Side-chain changes in a minibinder against an Enterococcaceae sigma-70 region 4 protein

The starting design was a 75-residue minibinder that lay with its second and third helices against the target, an RNA polymerase sigma-70 region 4 domain-containing protein from Enterococcaceae. All structures were models, and the effect of each change on binding was computed rather than measured.

Target sequence: MLKDNGRYSLSEIEFCLKNKSVLQQRAEATGNMSATVETVIDAENCLSKANLTANQSVVLQLRWLYNFTLKECGNILGVSVEAVRQSENSAKIKIQKVLDVWNEELLING

Starting design: SDVDEAVRIVIKILKENGVTSKVEAIAVLATVIMDKFSHLSTEEKKELFREALKSIKEYLKELGGDDDDDDDDDD

Binder A30, I33, M34, K45, K46 and F49 gathered around target Y66, while binder K22, V23 and I26 covered a nonpolar stretch including target V58, I76 and L77. Binder K46 and R50 formed salt bridges with target E72. Each mutant was compared with the reference, meaning the best design up to that point, and all changes were made in the binder.

The first mutant combined S41G and T42L. Loop residue S41 had no stable target contact, and T42, in helix 3, only grazed target Y66 and N67. With these changes the design ended up a stronger predicted binder and became the reference. L42 packed against target S21, Y66 and N67, and G41 brushed target Q25, although binder K46 lost its salt bridge. The larger nonpolar side chain probably covered the edge of target Y66 better, but its effect was not separated from that of the glycine.

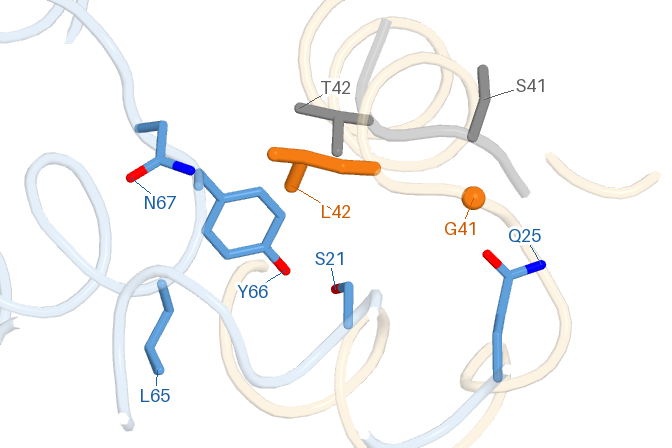
T42L and S41G near target S21, Q25, Y66 and N67, with old side chains in gray, new ones in orange and target residues in blue. Throughout, dashed lines are the polar contacts of just the one model drawn; only those that persist from model to model count as bonds in the text.

H39I and L42I replaced a loop histidine whose backbone hydrogen-bonded to target Q25 and the newly placed leucine. The predicted effect was neither stronger nor weaker binding, and the reference was kept. I39 lightly touched target Q25 and E28, while I42 retained target S21 and Y66 but not N67. Position 42 appeared to tolerate another nonpolar side chain of the same size.

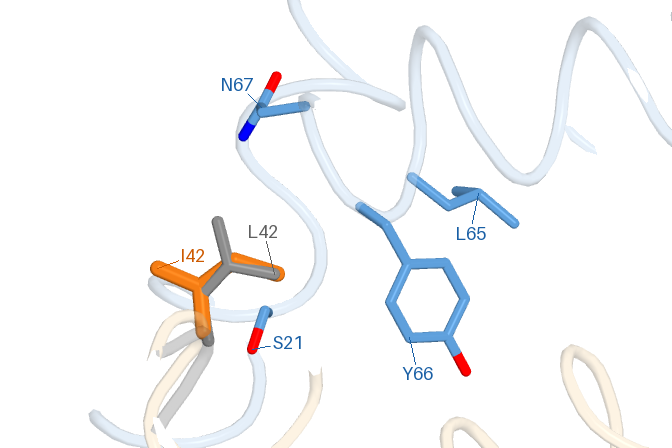
L42I beside target S21, L65, Y66 and N67.

A30G, L42D and K45S came next. In helix 2, A30 had packed against target Q61 and Y66; L42 had covered target S21, Y66 and N67, and K45 had hydrogen-bonded to target S21. This yielded a binder predicted to grip less firmly than the reference. G30 kept only a backbone hydrogen bond to target Y66, D42 made no lasting contact, and S45 lay against that tyrosine instead of bonding to the serine. Reduced nonpolar packing plausibly contributed.

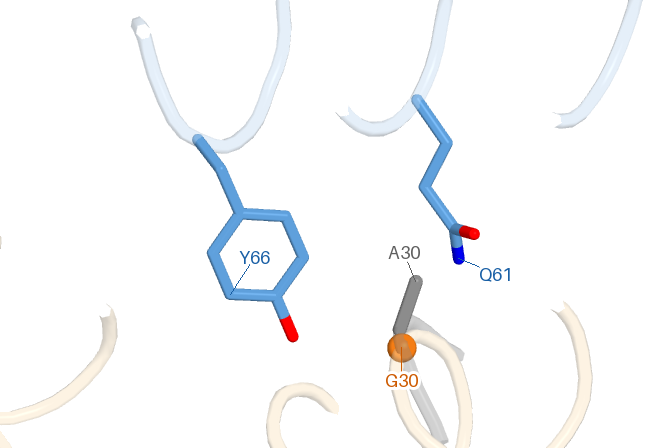
A30G with target Q61 and Y66.

V23F, A30M and K46S altered the valine resting on target A54 and V58, the alanine at target Q61 and Y66, and the lysine lying along target Y66 and F68. The design ended up a far weaker binder in the prediction, with no reliable placement on the target. New contacts could not be assigned, although the bulkier residues at 23 and 30 may have crowded helix 2 off the surface.

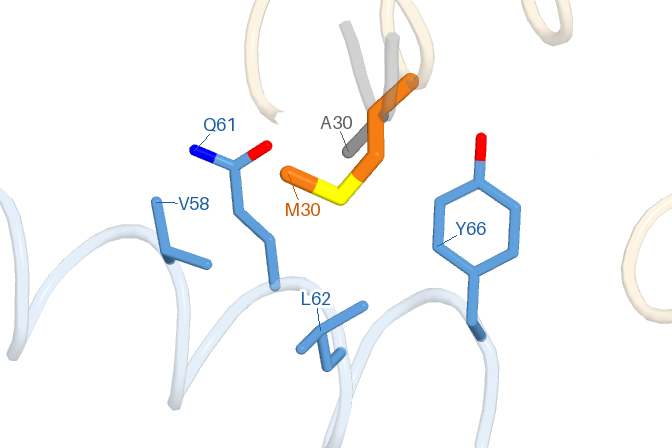
A30M among target V58, Q61, L62 and Y66.

In the mutant with M34V, K45E and F49A, the old methionine had touched target K20, L65 and Y66, the lysine had bonded to target S21, and the phenylalanine had sat among target L62, Y66, F68 and I76. The computed effect was much weaker binding, and the complex could not be modelled with confidence. Shortening both nonpolar side chains probably left target Y66 poorly enclosed, though the charge reversal could also have mattered.

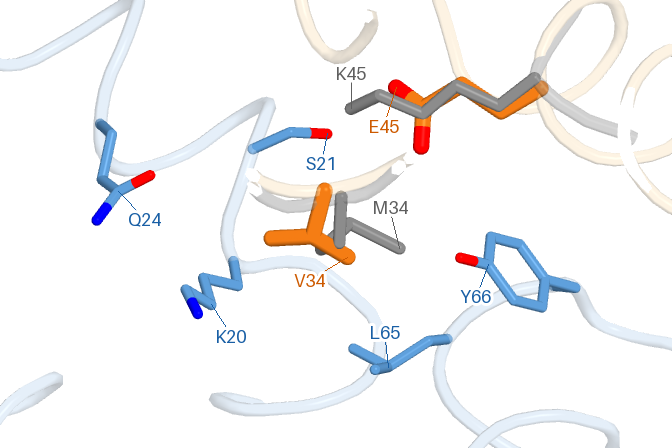
M34V and K45E near target K20, S21, L65 and Y66.

A27G, I33V and K46R replaced residues packed against target V58, target Y66, and target Y66 and F68, respectively. The resulting binder was predicted to hold the target more firmly and became the reference. R46 hydrogen-bonded to the backbone of target Y66 and N67 and packed against target N67 and F68. V33 retained the tyrosine contact, G27 skimmed target V58 and Q61, and binder D35 gained a salt bridge to target K20. Arginine's guanidinium group suits exposed backbone carbonyls, a possible explanation that this combined mutant could not isolate.

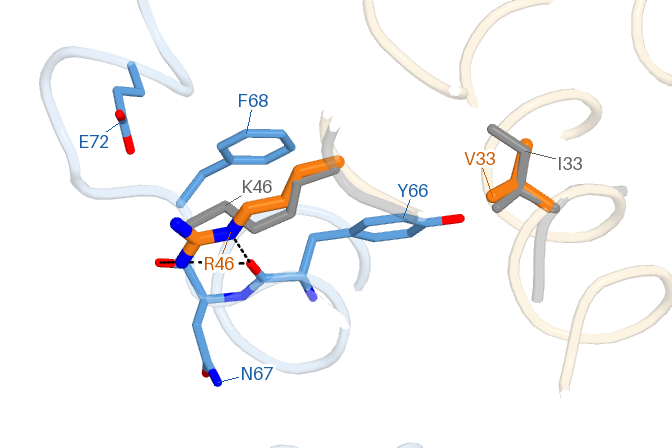
K46R and I33V beside target Y66, N67, F68 and E72.

L42A and R50H removed the leucine on target Y66 and N67 and the helix 3 arginine paired with target E72. With both swapped in, the design was a weaker predicted binder. A42 made no persistent contact, and H50 packed against target F68 and I76 without the salt bridge. That packing apparently did not offset the losses.

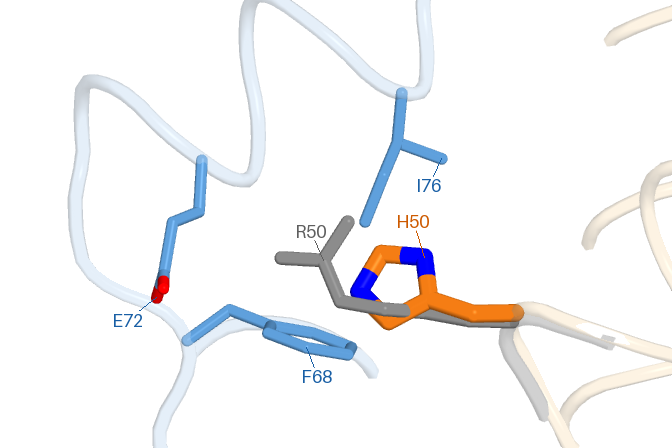
R50H with target F68, E72 and I76.

I26Y, L40H and R46M were made together. I26 had packed against target V58, I76 and L77, L40 had grazed target S21 and Q25, and R46 had bonded to the target backbone. Binding was expected to become far weaker, and no dependable arrangement of the complex emerged. Tyrosine may have been too large for the site at 26, and methionine could not supply arginine's hydrogen bonds.

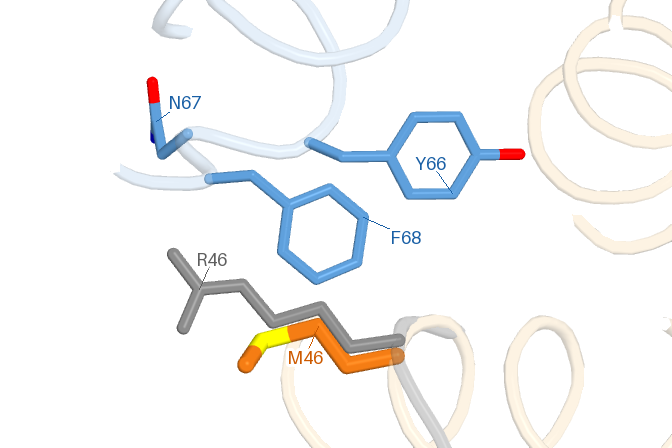
R46M near target Y66, N67 and F68, with the mutant superimposed on the earlier design's pose.

M34D, H39Y and D70N changed the methionine on target K20, L65 and Y66, the histidine bonded to target Q25, and a tail residue without stable target contact. They yielded a binder with a looser predicted grip. D34 paired with target K20, but binder D35 lost that partner, and the new carboxylate lay near the like charge of target E44. Neither Y39 nor N70 engaged the target steadily. Nonpolar packing had seemingly been traded for no net gain in charge pairing.

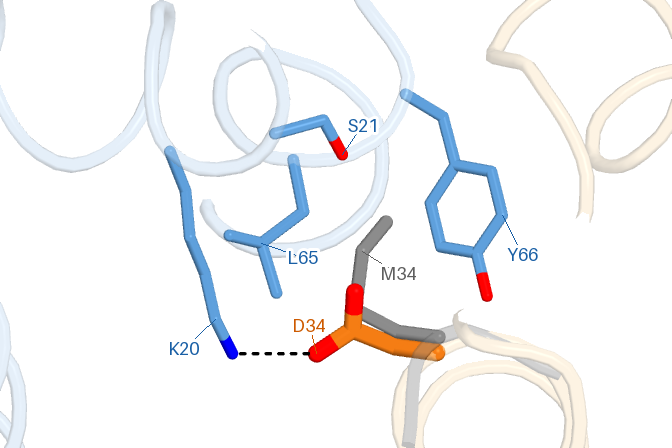
M34D among target K20, S21, L65 and Y66.

S38R, H39L and L53Y replaced the loop serine hydrogen-bonded to target E28, the histidine at target Q25, and a helix 3 leucine that just reached target I76. The design ended up a stronger predicted binder and was carried forward as the reference. R38 packed against target Q24 and E28, and L39 kept the backbone bond to target Q25 while adding packing on target E28 and A29. Y53 remained marginal, so broader contact by the loop was the more plausible cause.

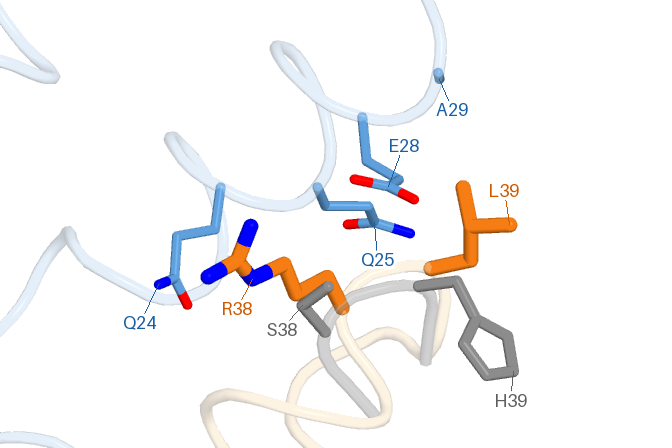
H39L and S38R against target Q24, Q25, E28 and A29.

M34Y, L39W and F49V altered the methionine, which now also touched target S21, the new loop leucine, and the phenylalanine among target L62, Y66, F68 and I76. The predicted effect was weaker binding. Y34 preserved the packing and added a hydrogen bond to the backbone of target S21, but W39 had no steady partner and V49 reached only target Y66. Binder D35 and K45 also lost their polar links to target K20 and S21. These losses may have masked any benefit from the tyrosine.

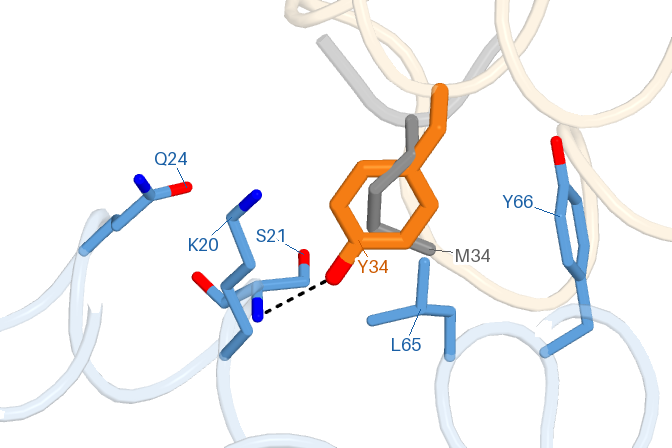
M34Y with target K20, S21, Q24, L65 and Y66.

M34D was then combined with R38P and D74N, removing the methionine's packing, the arginine on target Q24 and E28, and a tail charge with no stable target partner. The mutant was predicted to grip less firmly than the reference. D34 again took target K20 from binder D35 and approached target E44, P38 only skimmed target Q24, and N74 stayed unengaged. The recurrence suggested that aspartate suited position 34 poorly.

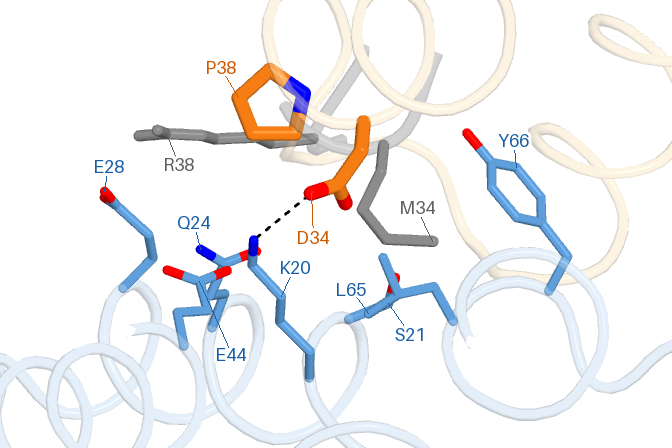
M34D and R38P near target K20, Q24, E28, E44, L65 and Y66.

I26M, R38Y and R46W replaced the isoleucine among target V58, L62, I76 and L77, the loop arginine, and the arginine that by now both bonded to the target backbone and paired with target E72. The design ended up a much weaker predicted binder, without a trustworthy bound structure. Tryptophan could not reproduce that polar network, but the cause remained unresolved among the changes.

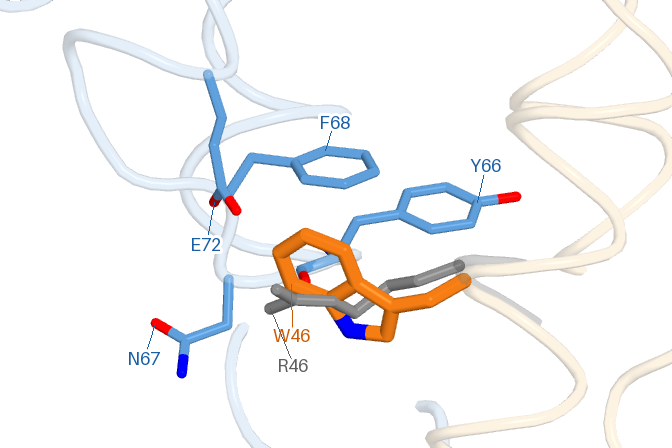
R46W near target Y66, N67, F68 and E72, with the mutant overlaid on the earlier design's pose.

R38H and R46H exchanged the arginine on target Q24 and E28 and the one spanning target Y66, N67, F68 and E72. The computed effect was weaker binding. H38 made only glancing contacts. H46 kept the packing and the backbone bond to target Y66 but lost the links to target N67 and E72. Histidine, shorter and mostly neutral, probably lacked the necessary reach and charge.

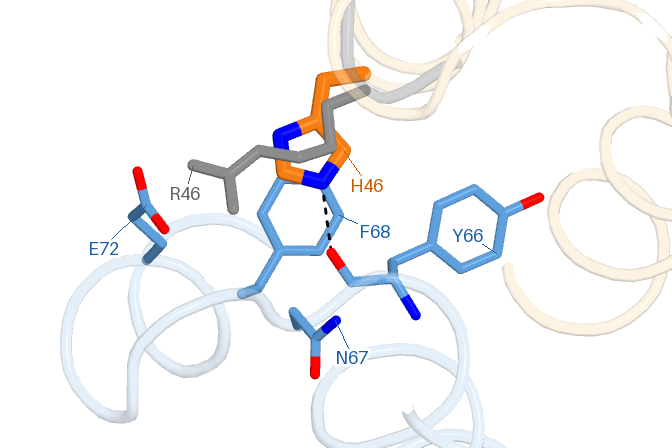
R46H beside target Y66, N67, F68 and E72.

D35H and R50K changed the aspartate linked to target K20 and Q24 and the arginine paired with target E72. They yielded a binder expected to hold less firmly. H35 had no stable contact, and K50 lay on target F68 without forming the salt bridge. Although binder R38 gained a salt bridge to target E28, this apparently did not compensate.

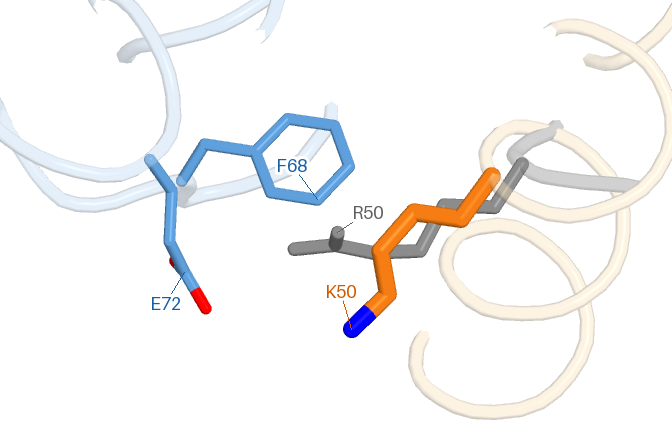
R50K with target F68 and E72.

M34E, R38S and L39Y replaced the methionine on target K20, S21, L65 and Y66 and the loop pair covering target Q24, Q25, E28 and A29. With these swapped in, the design was a far weaker predicted binder. E34 paired with target K20 at the expense of binder D35, S38 made no steady contact, and Y39 only grazed target Q25. Binder F49 also left target Y66. Losing packing in both the helix and the loop probably explained the size of the drop.

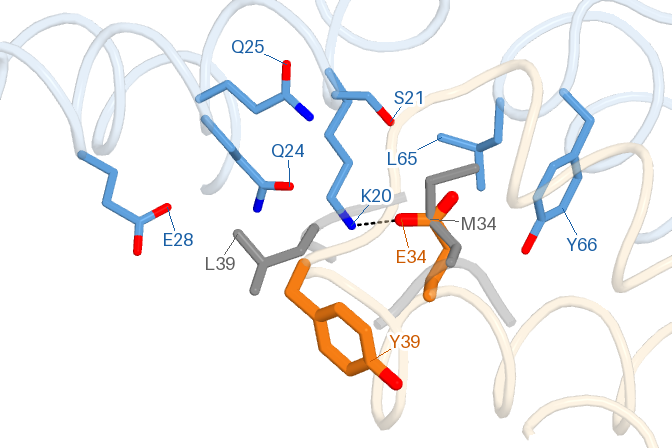
M34E and L39Y near target K20, S21, Q25, E28, L65 and Y66.

The best design overall carried A27G, I33V, S38R, H39L, S41G, T42L, K46R and L53Y. Its interface was modelled confidently, and its predicted binding was far stronger than that of the starting design.

Final design: SDVDEAVRIVIKILKENGVTSKVEAIGVLATVVMDKFRLLGLEEKRELFREAYKSIKEYLKELGGDDDDDDDDDD

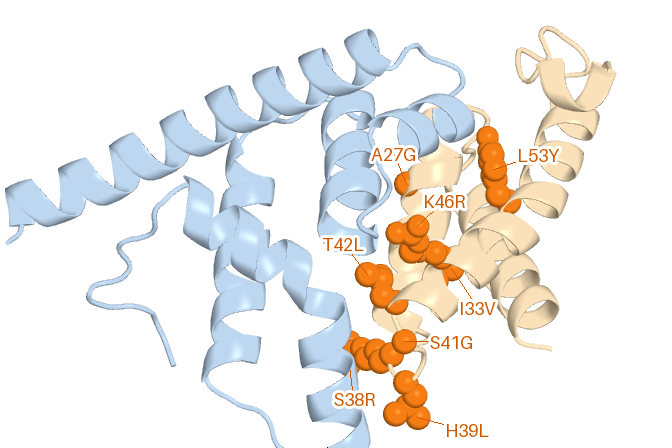
The final complex, with the target in pale blue, the binder in pale orange and side chains that differ from the start as orange spheres.

Because changes always came in groups, preferences at single positions remained inferences. The predictions favored enclosing target Y66 with a small alanine at binder position 30, methionine at 34, leucine or isoleucine at 42 and phenylalanine at 49, while keeping V23 and I26 on the adjacent nonpolar surface. Around this core they favored arginine at 46 for the target backbone and E72, arginine at 50 for the same glutamate, aspartate at 35 for target K20, and lysine at 45 for target S21. In the loop, R38 and L39 suited the target helix running from Q24 to A29. The models argued against acidic residues at 34, large aromatics at 39, small residues at 42 or 49, added bulk at 23, 26 or 30, and replacing the arginines, even with lysine at 50.